# Mutating an antibody Fv against a Bacteroidales DUF3791 protein

The Fv covered a largely helical surface of a DUF3791 domain-containing protein from Bacteroidales, spanning the N-terminus, the first helix and a later stretch rich in aromatic residues. All structures and binding changes here were predicted by computation, and none was measured.

Target: MNREEFEYMKEALTTDLAELLVNNYHMSAIEALDVLYASDTYAKLRDPQTGLYFQSSLYVYSLLENELATGSMG

Starting Fv: VH: QVQLLQGGAGLLKPSETLSLTCAVYGGSVSNYIWSWIRQPPGKGLEWIGEILPDGNILYNPSLESRISISVDTSKNQVFLRVRFVTAADTAVYFCSGLGFGDDDFDPTDIWGQGTMVTVSS VL: DIVMTQSPLSLPVTPGEPASISCRSSQSPLLRAAQRQIVWYLQKPGQAPHLLIYLLSFRASGVPGRFSGSGSGTDFTLKISRVEVEDVGVYYCMQLMQYPPTFGQGTKLEIK

In silico complex, binder last:
């Protein structure tokens, strides 16, 4: 895939993570995006060398949940 | 090119522990997502689990109580252990690496040759 | 677990003709990225599988352009526009939409 396709998949995963935060933590959409964009999980997702864009949305979300609970992705 | 060479004992008795290795040549074990996948004779594929470069591990829930996956960076090797084997664990076991080091965003897919494991009845 | 069901299980083809392999998932997650998390592998006789298609439709490095993946919802398709003799083997779909990843039962492509 090229850079544009990578950005598309990254944004799709971002949308999924935000939706999971809204549904499971009862955040507003603005709150969920603020939390997500500030996270190390999102920083890793943006880095194509981590391969997180290839992982399932639920797995990446589990890393985010661990980070929110402990201050670390795991 | 990165290459994988699998090792470990292929014939076990019930209740023994299966131990398999996957040696990595021409690359660093730290640069890949490592998966173990098995294929019973004449049947399809089953995902066993994976370990990410940061050390995070996922296991197939059906096997989770009996398996462990690890990486030894000093030996450049990946390991699978399956405790308390039965005849149902008879299969060819593959290690597979998925790398993301290129600017083209394409994964690099590498597989070991497979190890036939037979558990006697 | 999501069950992946392939059709057909056996696919005899003449070289130069197209081939199409179907894969159906027992569930479809509503999450947008998860709906694209379909992978196709080829296992040639006596070999380990190798990656053909990832994230629904992207060809892995070195995979010929005659291979294409598509689908939506629960229905996914691998197409070969013109089968060549080196394409023989067993084709597996795999889902990463929901853990654990699961494979279809395989489609054996053979030359008539």
């Amino acid at each position: 895939m090229n850079r544009e396709e990578f950005e598309y998949m990254k944004e799709a995963l971002t949308t999924d993570l935000a939706e999971l935060l809204v549904n499971n933590y009862h955040m507003s959409a603005i709150e969920a995006l603020d939390v997500l964009y500030a996270s190390d999980t999102y920083a890793k997702l943006r880095d194509p060398q981590t391969g997180l864009y290839f992982q399932s949305s639920l797995y990446v979300y589990s890393l985010l949940e661990n980070e929110l609970a402990t201050g670390s992705m795991g | 090119q990165v290459q994988l060479l699998q090792g470990g004992a292929g014939l076990l008795k019930p209740s023994e522990t299966l131990s398999l290795t996957c040696a990595v040549y021409g690359g660093s074990v730290s640069n890949y997502i490592w998966s173990w996948i098995r294929q019973p004779p004449g049947k399809g594929l089953e995902w066993i689990g994976e370990i990410l470069p940061d050390g995070n591990i996922l296991y197939n829930p059906s096997l989770e109580s009996r398996i462990s996956i690890s990486v030894d960076t000093s030996k450049n090797q990946v390991f699978l252990r399956v405790r308390f084997v039965t005849a149902a664990d008879t299969a060819v076991y593959f290690c597979s690496g998925l790398g993301f080091g290129d600017d083209d965003f394409d994964p690099t897919d590498i597989w070991g040759q497979g190890t036939m494991v037979t558990v006697s009845s | 677990d999501i069950v992946m069901t392939q059709s057909p299980l056996s696919l005899p083809v003449t070289p130069g003709e197209p081939a199409s392999i179907s894969c159906r998932s027992s569930q479809s997650p509503l999450l947008r990225a998860a709906q694209r998390q379909i992978v196709w592998y080829l296992q040639k006789p006596g070999q380990a599988p190798h990656l053909l298609i990832y994230l629904l439709s992207f060809r892995a490095s070195g995979v010929p352009g005659r291979f294409s993946g598509s689908g939506s919802g629960t229905d996914f398709t691998l197409k070969i526009s013109r089968v060549e003799v080196e394409d023989v083997g067993v084709y597996y779909c795999m889902q990463l939409m929901q853990y654990p990843p699961t494979f279809g039962q395989g489609t054996k492509l053979e030359i008539k």

Numbering is sequential along each chain. Binder residues are marked VH or VL, and all others are the target's. CDR-H3 lay across the N-terminus and P48–F54, CDR-H2 reached Y59, and CDR-L1 and CDR-L2 followed the first helix. Each variant was built on the template, meaning the best design so far.

## 1. VL F58H/L96Y

Next to the template, this variant was predicted to bind worse. VL F58 had rested against target M1 and E5, and VL L96 against F54. Histidine is more polar and tyrosine bulkier, but no reliable pose emerged to show which mattered.

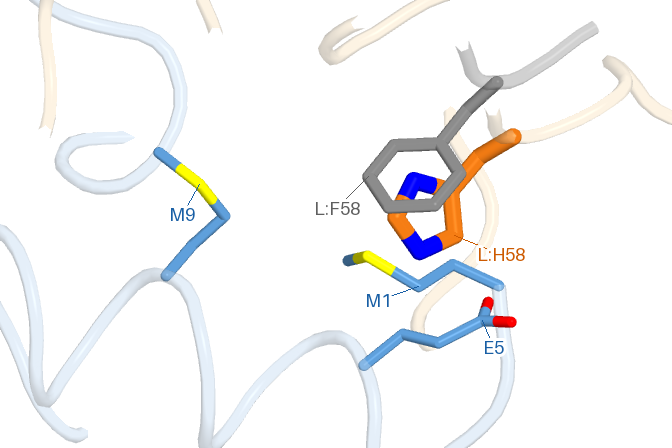
VL F58H near target M1, E5 and M9, with the old side chain gray, the new one orange and the target's residues blue. Only one of the repeated predictions is pictured each time, with dashes for its possible hydrogen bonds; the text follows the consensus of the predictions, so the two can differ.

## 2. VH D106H, VL R32K

Relative to the template, this pair probably bound worse, according to the prediction. VH D106 had hydrogen-bonded to the target's M1 backbone, while VL R32 had touched Y8 and A12 and bonded to D16 through its own backbone. Lysine preserved a charge and histidine removed one, but the complex was too uncertain to interpret.

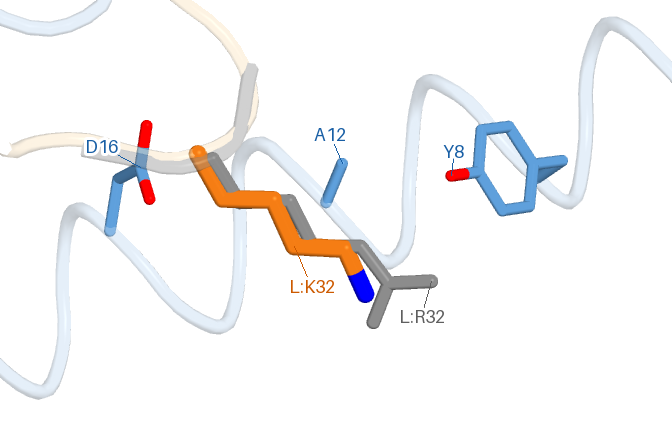
VL R32K beside target Y8, A12 and D16.

## 3. VH D106L

Following this mutation, the Fv was expected to bind far less tightly. Again there was no dependable pose. Leucine approximates aspartate's shape but has no hydrogen-bonding side chain, which suggests that the polar link to target M1 mattered.

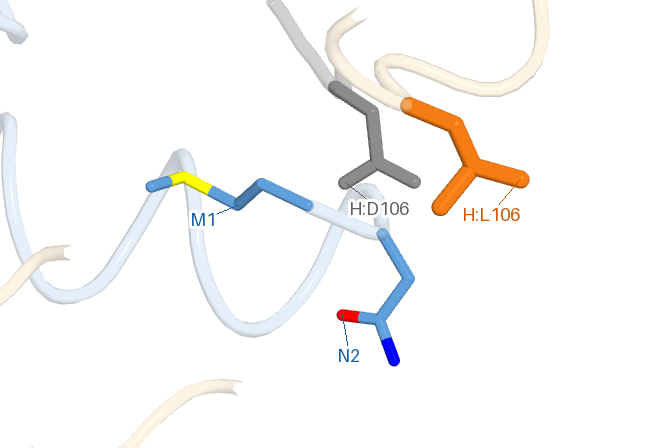
VH D106L near target M1 and N2.

## 4. VL L55V

This variant was computed to be neither stronger nor weaker than the template, which stayed. The shorter valine in CDR-L2 still reached target M9 but let go of Y53 and F54. CDR-L1 lost some packing while VL A34 gained a backbone hydrogen bond to D16, perhaps compensating.

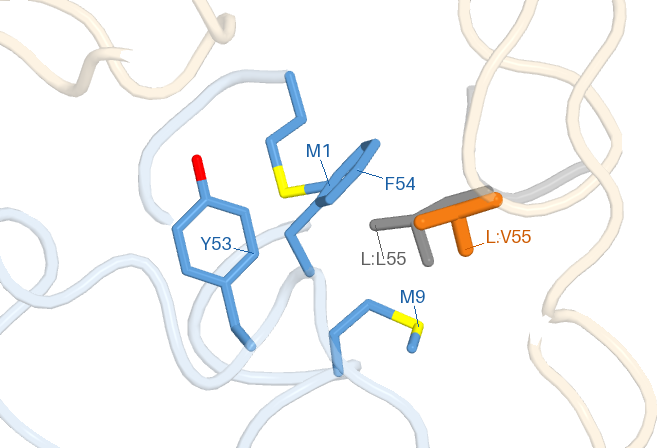
VL L55V among target M1, M9, Y53 and F54.

## 5. VH D102R

Compared with the template, this variant bound better in the prediction. The CDR-H3 aspartate had made no consistent contact, whereas arginine lay against target Q49 and hydrogen-bonded to it. Its length and hydrogen-bond donors probably brought that glutamine within reach. This became the template.

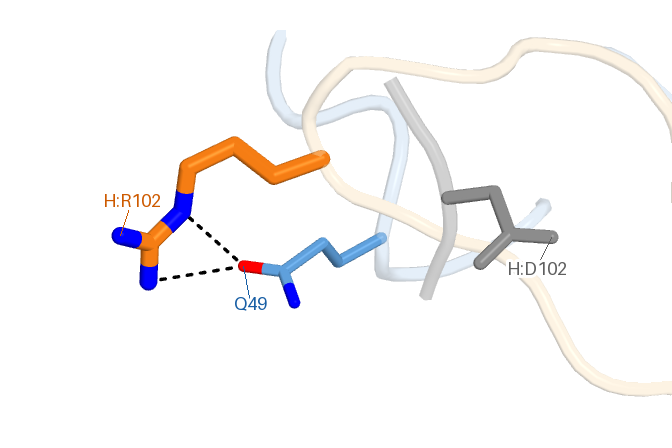
VH D102R and target Q49, with the old binder superposed on the new pose.

## 6. VH L52P, VL L55Y

Relative to the new template, predicted binding was worse. Proline in CDR-H2 kept leucine's contact with target Y59. VL Y55 held M9 but traded M1 and Y53 for Y8, and neighbouring contacts shifted. Either the rigid proline or the larger ring may have disturbed the fit.

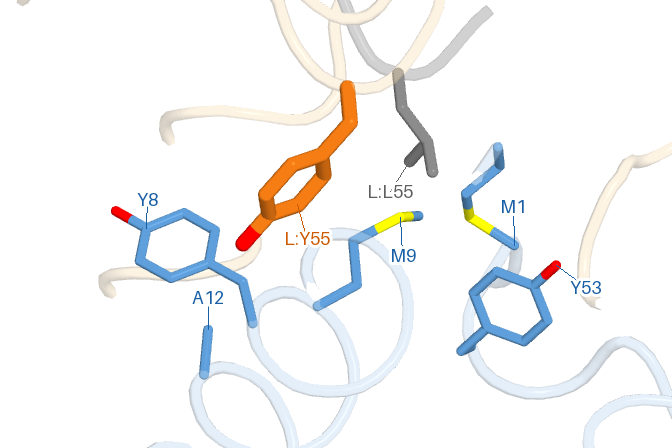
VL L55Y among target M1, Y8, M9, A12 and Y53.

## 7. VH F100V, VL R32N

After these mutations, the Fv was expected to bind less tightly. VH F100 had spanned target Q49, G51, Y53 and F54; valine reached only G51 and F54, and VH R102 also lost Q49. VL N32 kept the backbone bond to D16 but left A12. Reduced packing at either site could explain the decline.

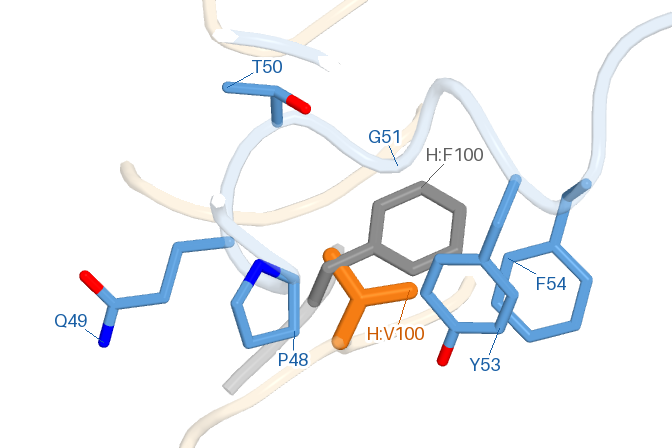
VH F100V beside the target's P48–F54 stretch.

## 8. VH L58N/F105Y

This variant was modelled as neither the stronger nor the weaker binder, and was not kept. VH N58 still touched target Y59. VH Y105 preserved the ring's contacts with M1, N2, R3, F6 and P48, plus the backbone bond to Y53, so the added hydroxyl appeared tolerated.

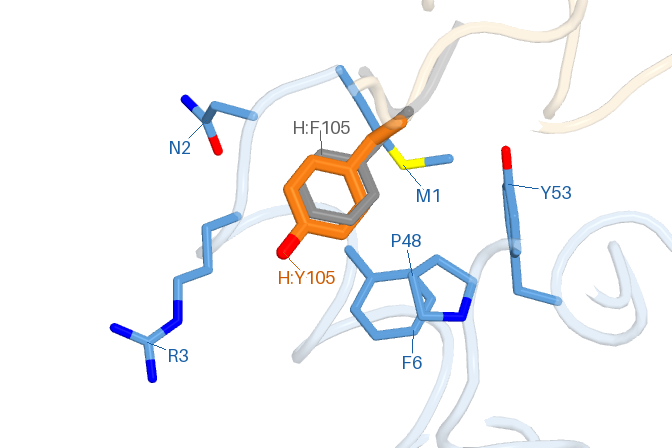
VH F105Y among target M1, N2, R3, F6, P48 and Y53.

## 9. VH L52F, VL R32L

Next to the template, this variant was predicted to bind better. The broader phenylalanine at VH 52 kept target Y59 and added Q55. VL L32 retained arginine's contact with A12 and its backbone bond to D16, placing a nonpolar side chain against the alanine. Their separate contributions were unresolved, and both entered the template.

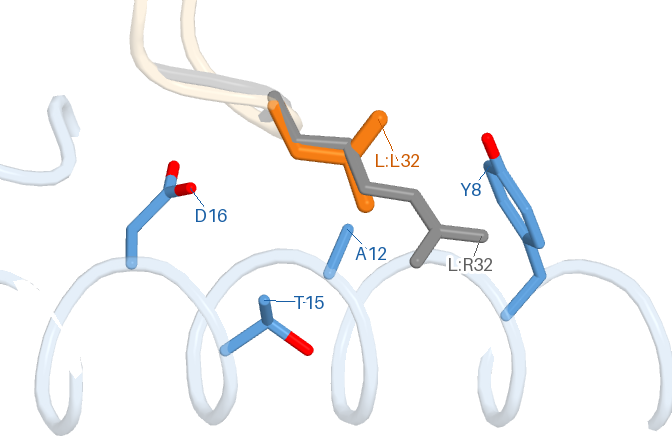
VL R32L beside target Y8, A12, T15 and D16.

## 10. VH D106E, VL P29S/M97R

Relative to the template, this combination probably bound better, as modelled. VH E106 preserved the carboxylate and its bond to the target's M1 backbone. VL 29 had no regular contact before or after, and VL R97 grazed L58 as well as the S56 that methionine had brushed. Elsewhere, VH F105 lost its bond to Y53 and VL L31 left target L58. The contacts did not explain the gain. All three mutations were carried forward.

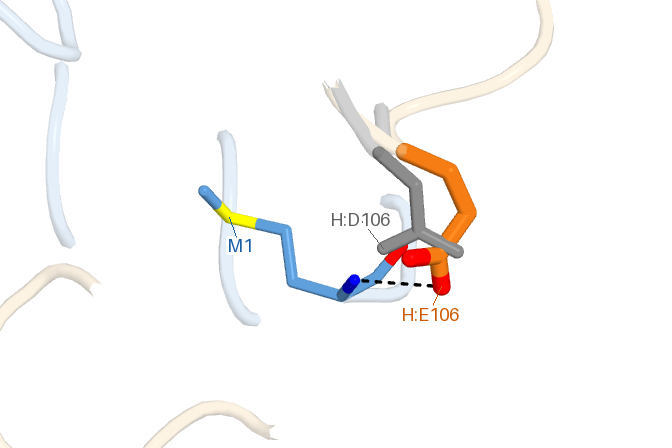
VH D106E beside target M1.

## 11. VH L58N/D104T, VL F58Y

With these mutations, the Fv was expected to bind about as tightly as the template, which remained. VH N58 now only skimmed target Y59, and VH 104 stayed out of regular contact. VL Y58 covered M1 and E5 as phenylalanine had, consistent with a conservative aromatic exchange.

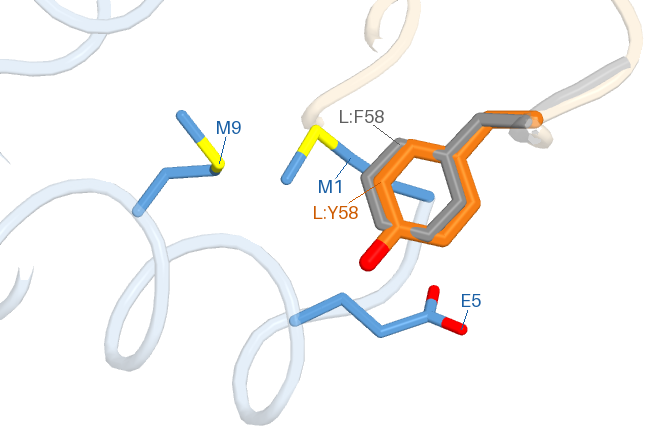
VL F58Y near target M1, E5 and M9.

## 12. VL L96K

This variant was predicted to be neither stronger nor weaker, and was not adopted. Lysine in CDR-L3 exchanged leucine's packing against target F54 for a hydrogen bond to Q55, while VL L55 shifted from Y53 to F54. These changes may have balanced out.

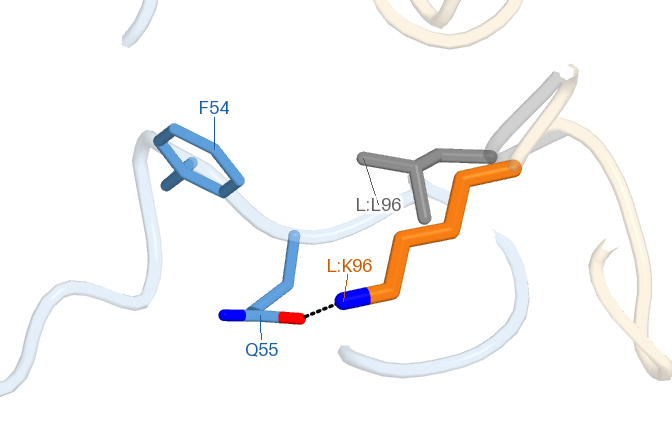
VL L96K beside target F54 and Q55.

## 13. VH P107F, VL F58R/R97S

Against the template, this variant bound far worse in the prediction. VH P107 had touched target F54, but phenylalanine did not, and replacing proline may have loosened CDR-H3. VL R58 formed a salt bridge with E5 but lost M1, while VL S97 still grazed S56 and L58. A new charge pair was not enough to rescue the combination.

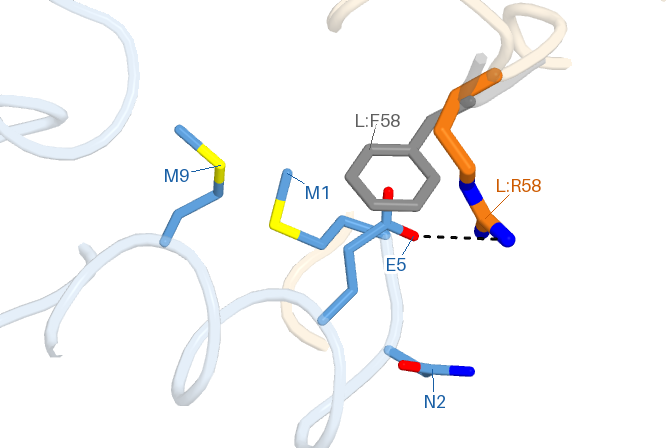
VL F58R near target M1, N2, E5 and M9.

## 14. VH L98V, VL L31V/L32E

Relative to the template, computed binding was far worse. VH V98 lost leucine's contact with target F54, and VL V31 kept D16 but lost L20. VL E32 left A12 and, though still backbone-bonded to D16, put a negative charge near that acid. Lost packing and repulsion were both plausible causes.

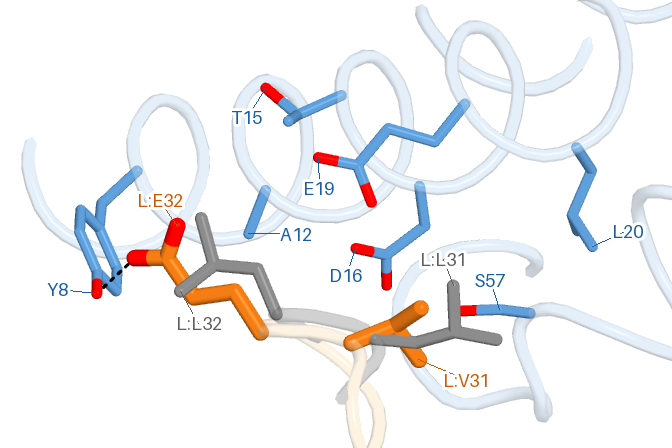
VL L31V/L32E with target residues including A12, D16, E19 and L20.

## 15. VL Y54R

Following this framework mutation, the Fv was expected to bind far less tightly. Arginine still met target F54 but lost tyrosine's hydrogen bond to the M1 backbone. VL L96 also left F54, and gains elsewhere did not compensate. Tyrosine probably suited this site by combining a ring with a well-placed hydroxyl.

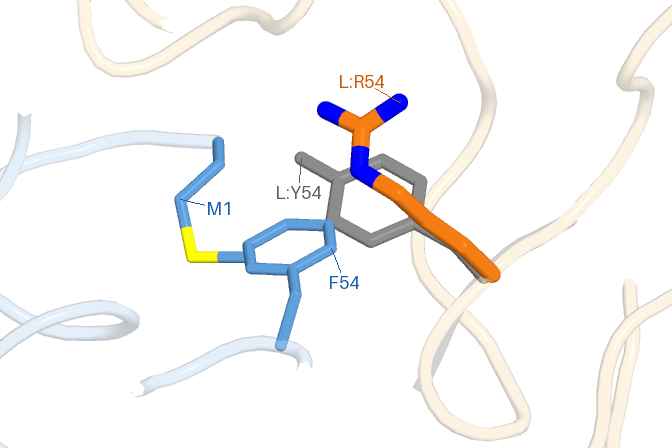
VL Y54R with target M1 and F54.

## 16. VH F100A, VL L32D/Y54L

This variant was predicted to be much the weaker binder. It removed the VH ring spanning target Q49–F54, put an acid near D16 and deleted the VL hydroxyl that bonded to M1. Without a trustworthy pose, these effects could not be separated.

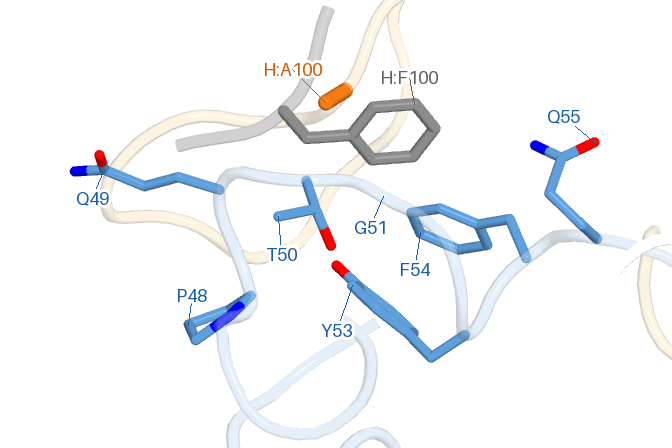
VH F100A beside the target's P48–Q55 stretch.

## The resulting Fv

Variant 10 was the best overall, carrying VH L52F/D102R/D106E and VL P29S/R32L/M97R. It was predicted to bind far better than the starting Fv, with moderate confidence in the modelled interface.

Final Fv: VH: QVQLLQGGAGLLKPSETLSLTCAVYGGSVSNYIWSWIRQPPGKGLEWIGEIFPDGNILYNPSLESRISISVDTSKNQVFLRVRFVTAADTAVYFCSGLGFGRDDFEPTDIWGQGTMVTVSS VL: DIVMTQSPLSLPVTPGEPASISCRSSQSSLLLAAQRQIVWYLQKPGQAPHLLIYLLSFRASGVPGRFSGSGSGTDFTLKISRVEVEDVGVYYCMQLRQYPPTFGQGTKLEIK

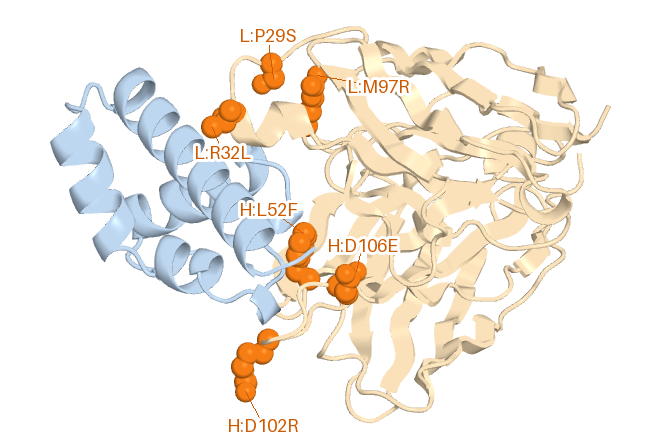
The final complex, with the target pale blue, the binder pale orange and side chains differing from the start as orange spheres.

## What this target wants

The predictions favored polar partners for the target's M1 backbone: an acid at VH 106 and tyrosine at VL 54. They also favored arginine at VH 102 to reach Q49, the only improvement traced to a single mutation.

Evidence elsewhere came mostly from combinations. The best models surrounded target F54 with VH L98, F100 and P107, placed aromatic rings at VH 105 and VL 58 near the N-terminus, and set VH F52 against Q55 and Y59. Along the first helix, they had leucines at VL 31 and 32, with CDR-L1 backbone bonds to D16. VH L58N, VL L55V and VL L96K appeared tolerated.

The predictions argued against removing the hydrogen bonds to M1 and, less conclusively, against shrinking VH 98 or VH 100, replacing VH P107, or putting an acid at VL 32 beside target D16.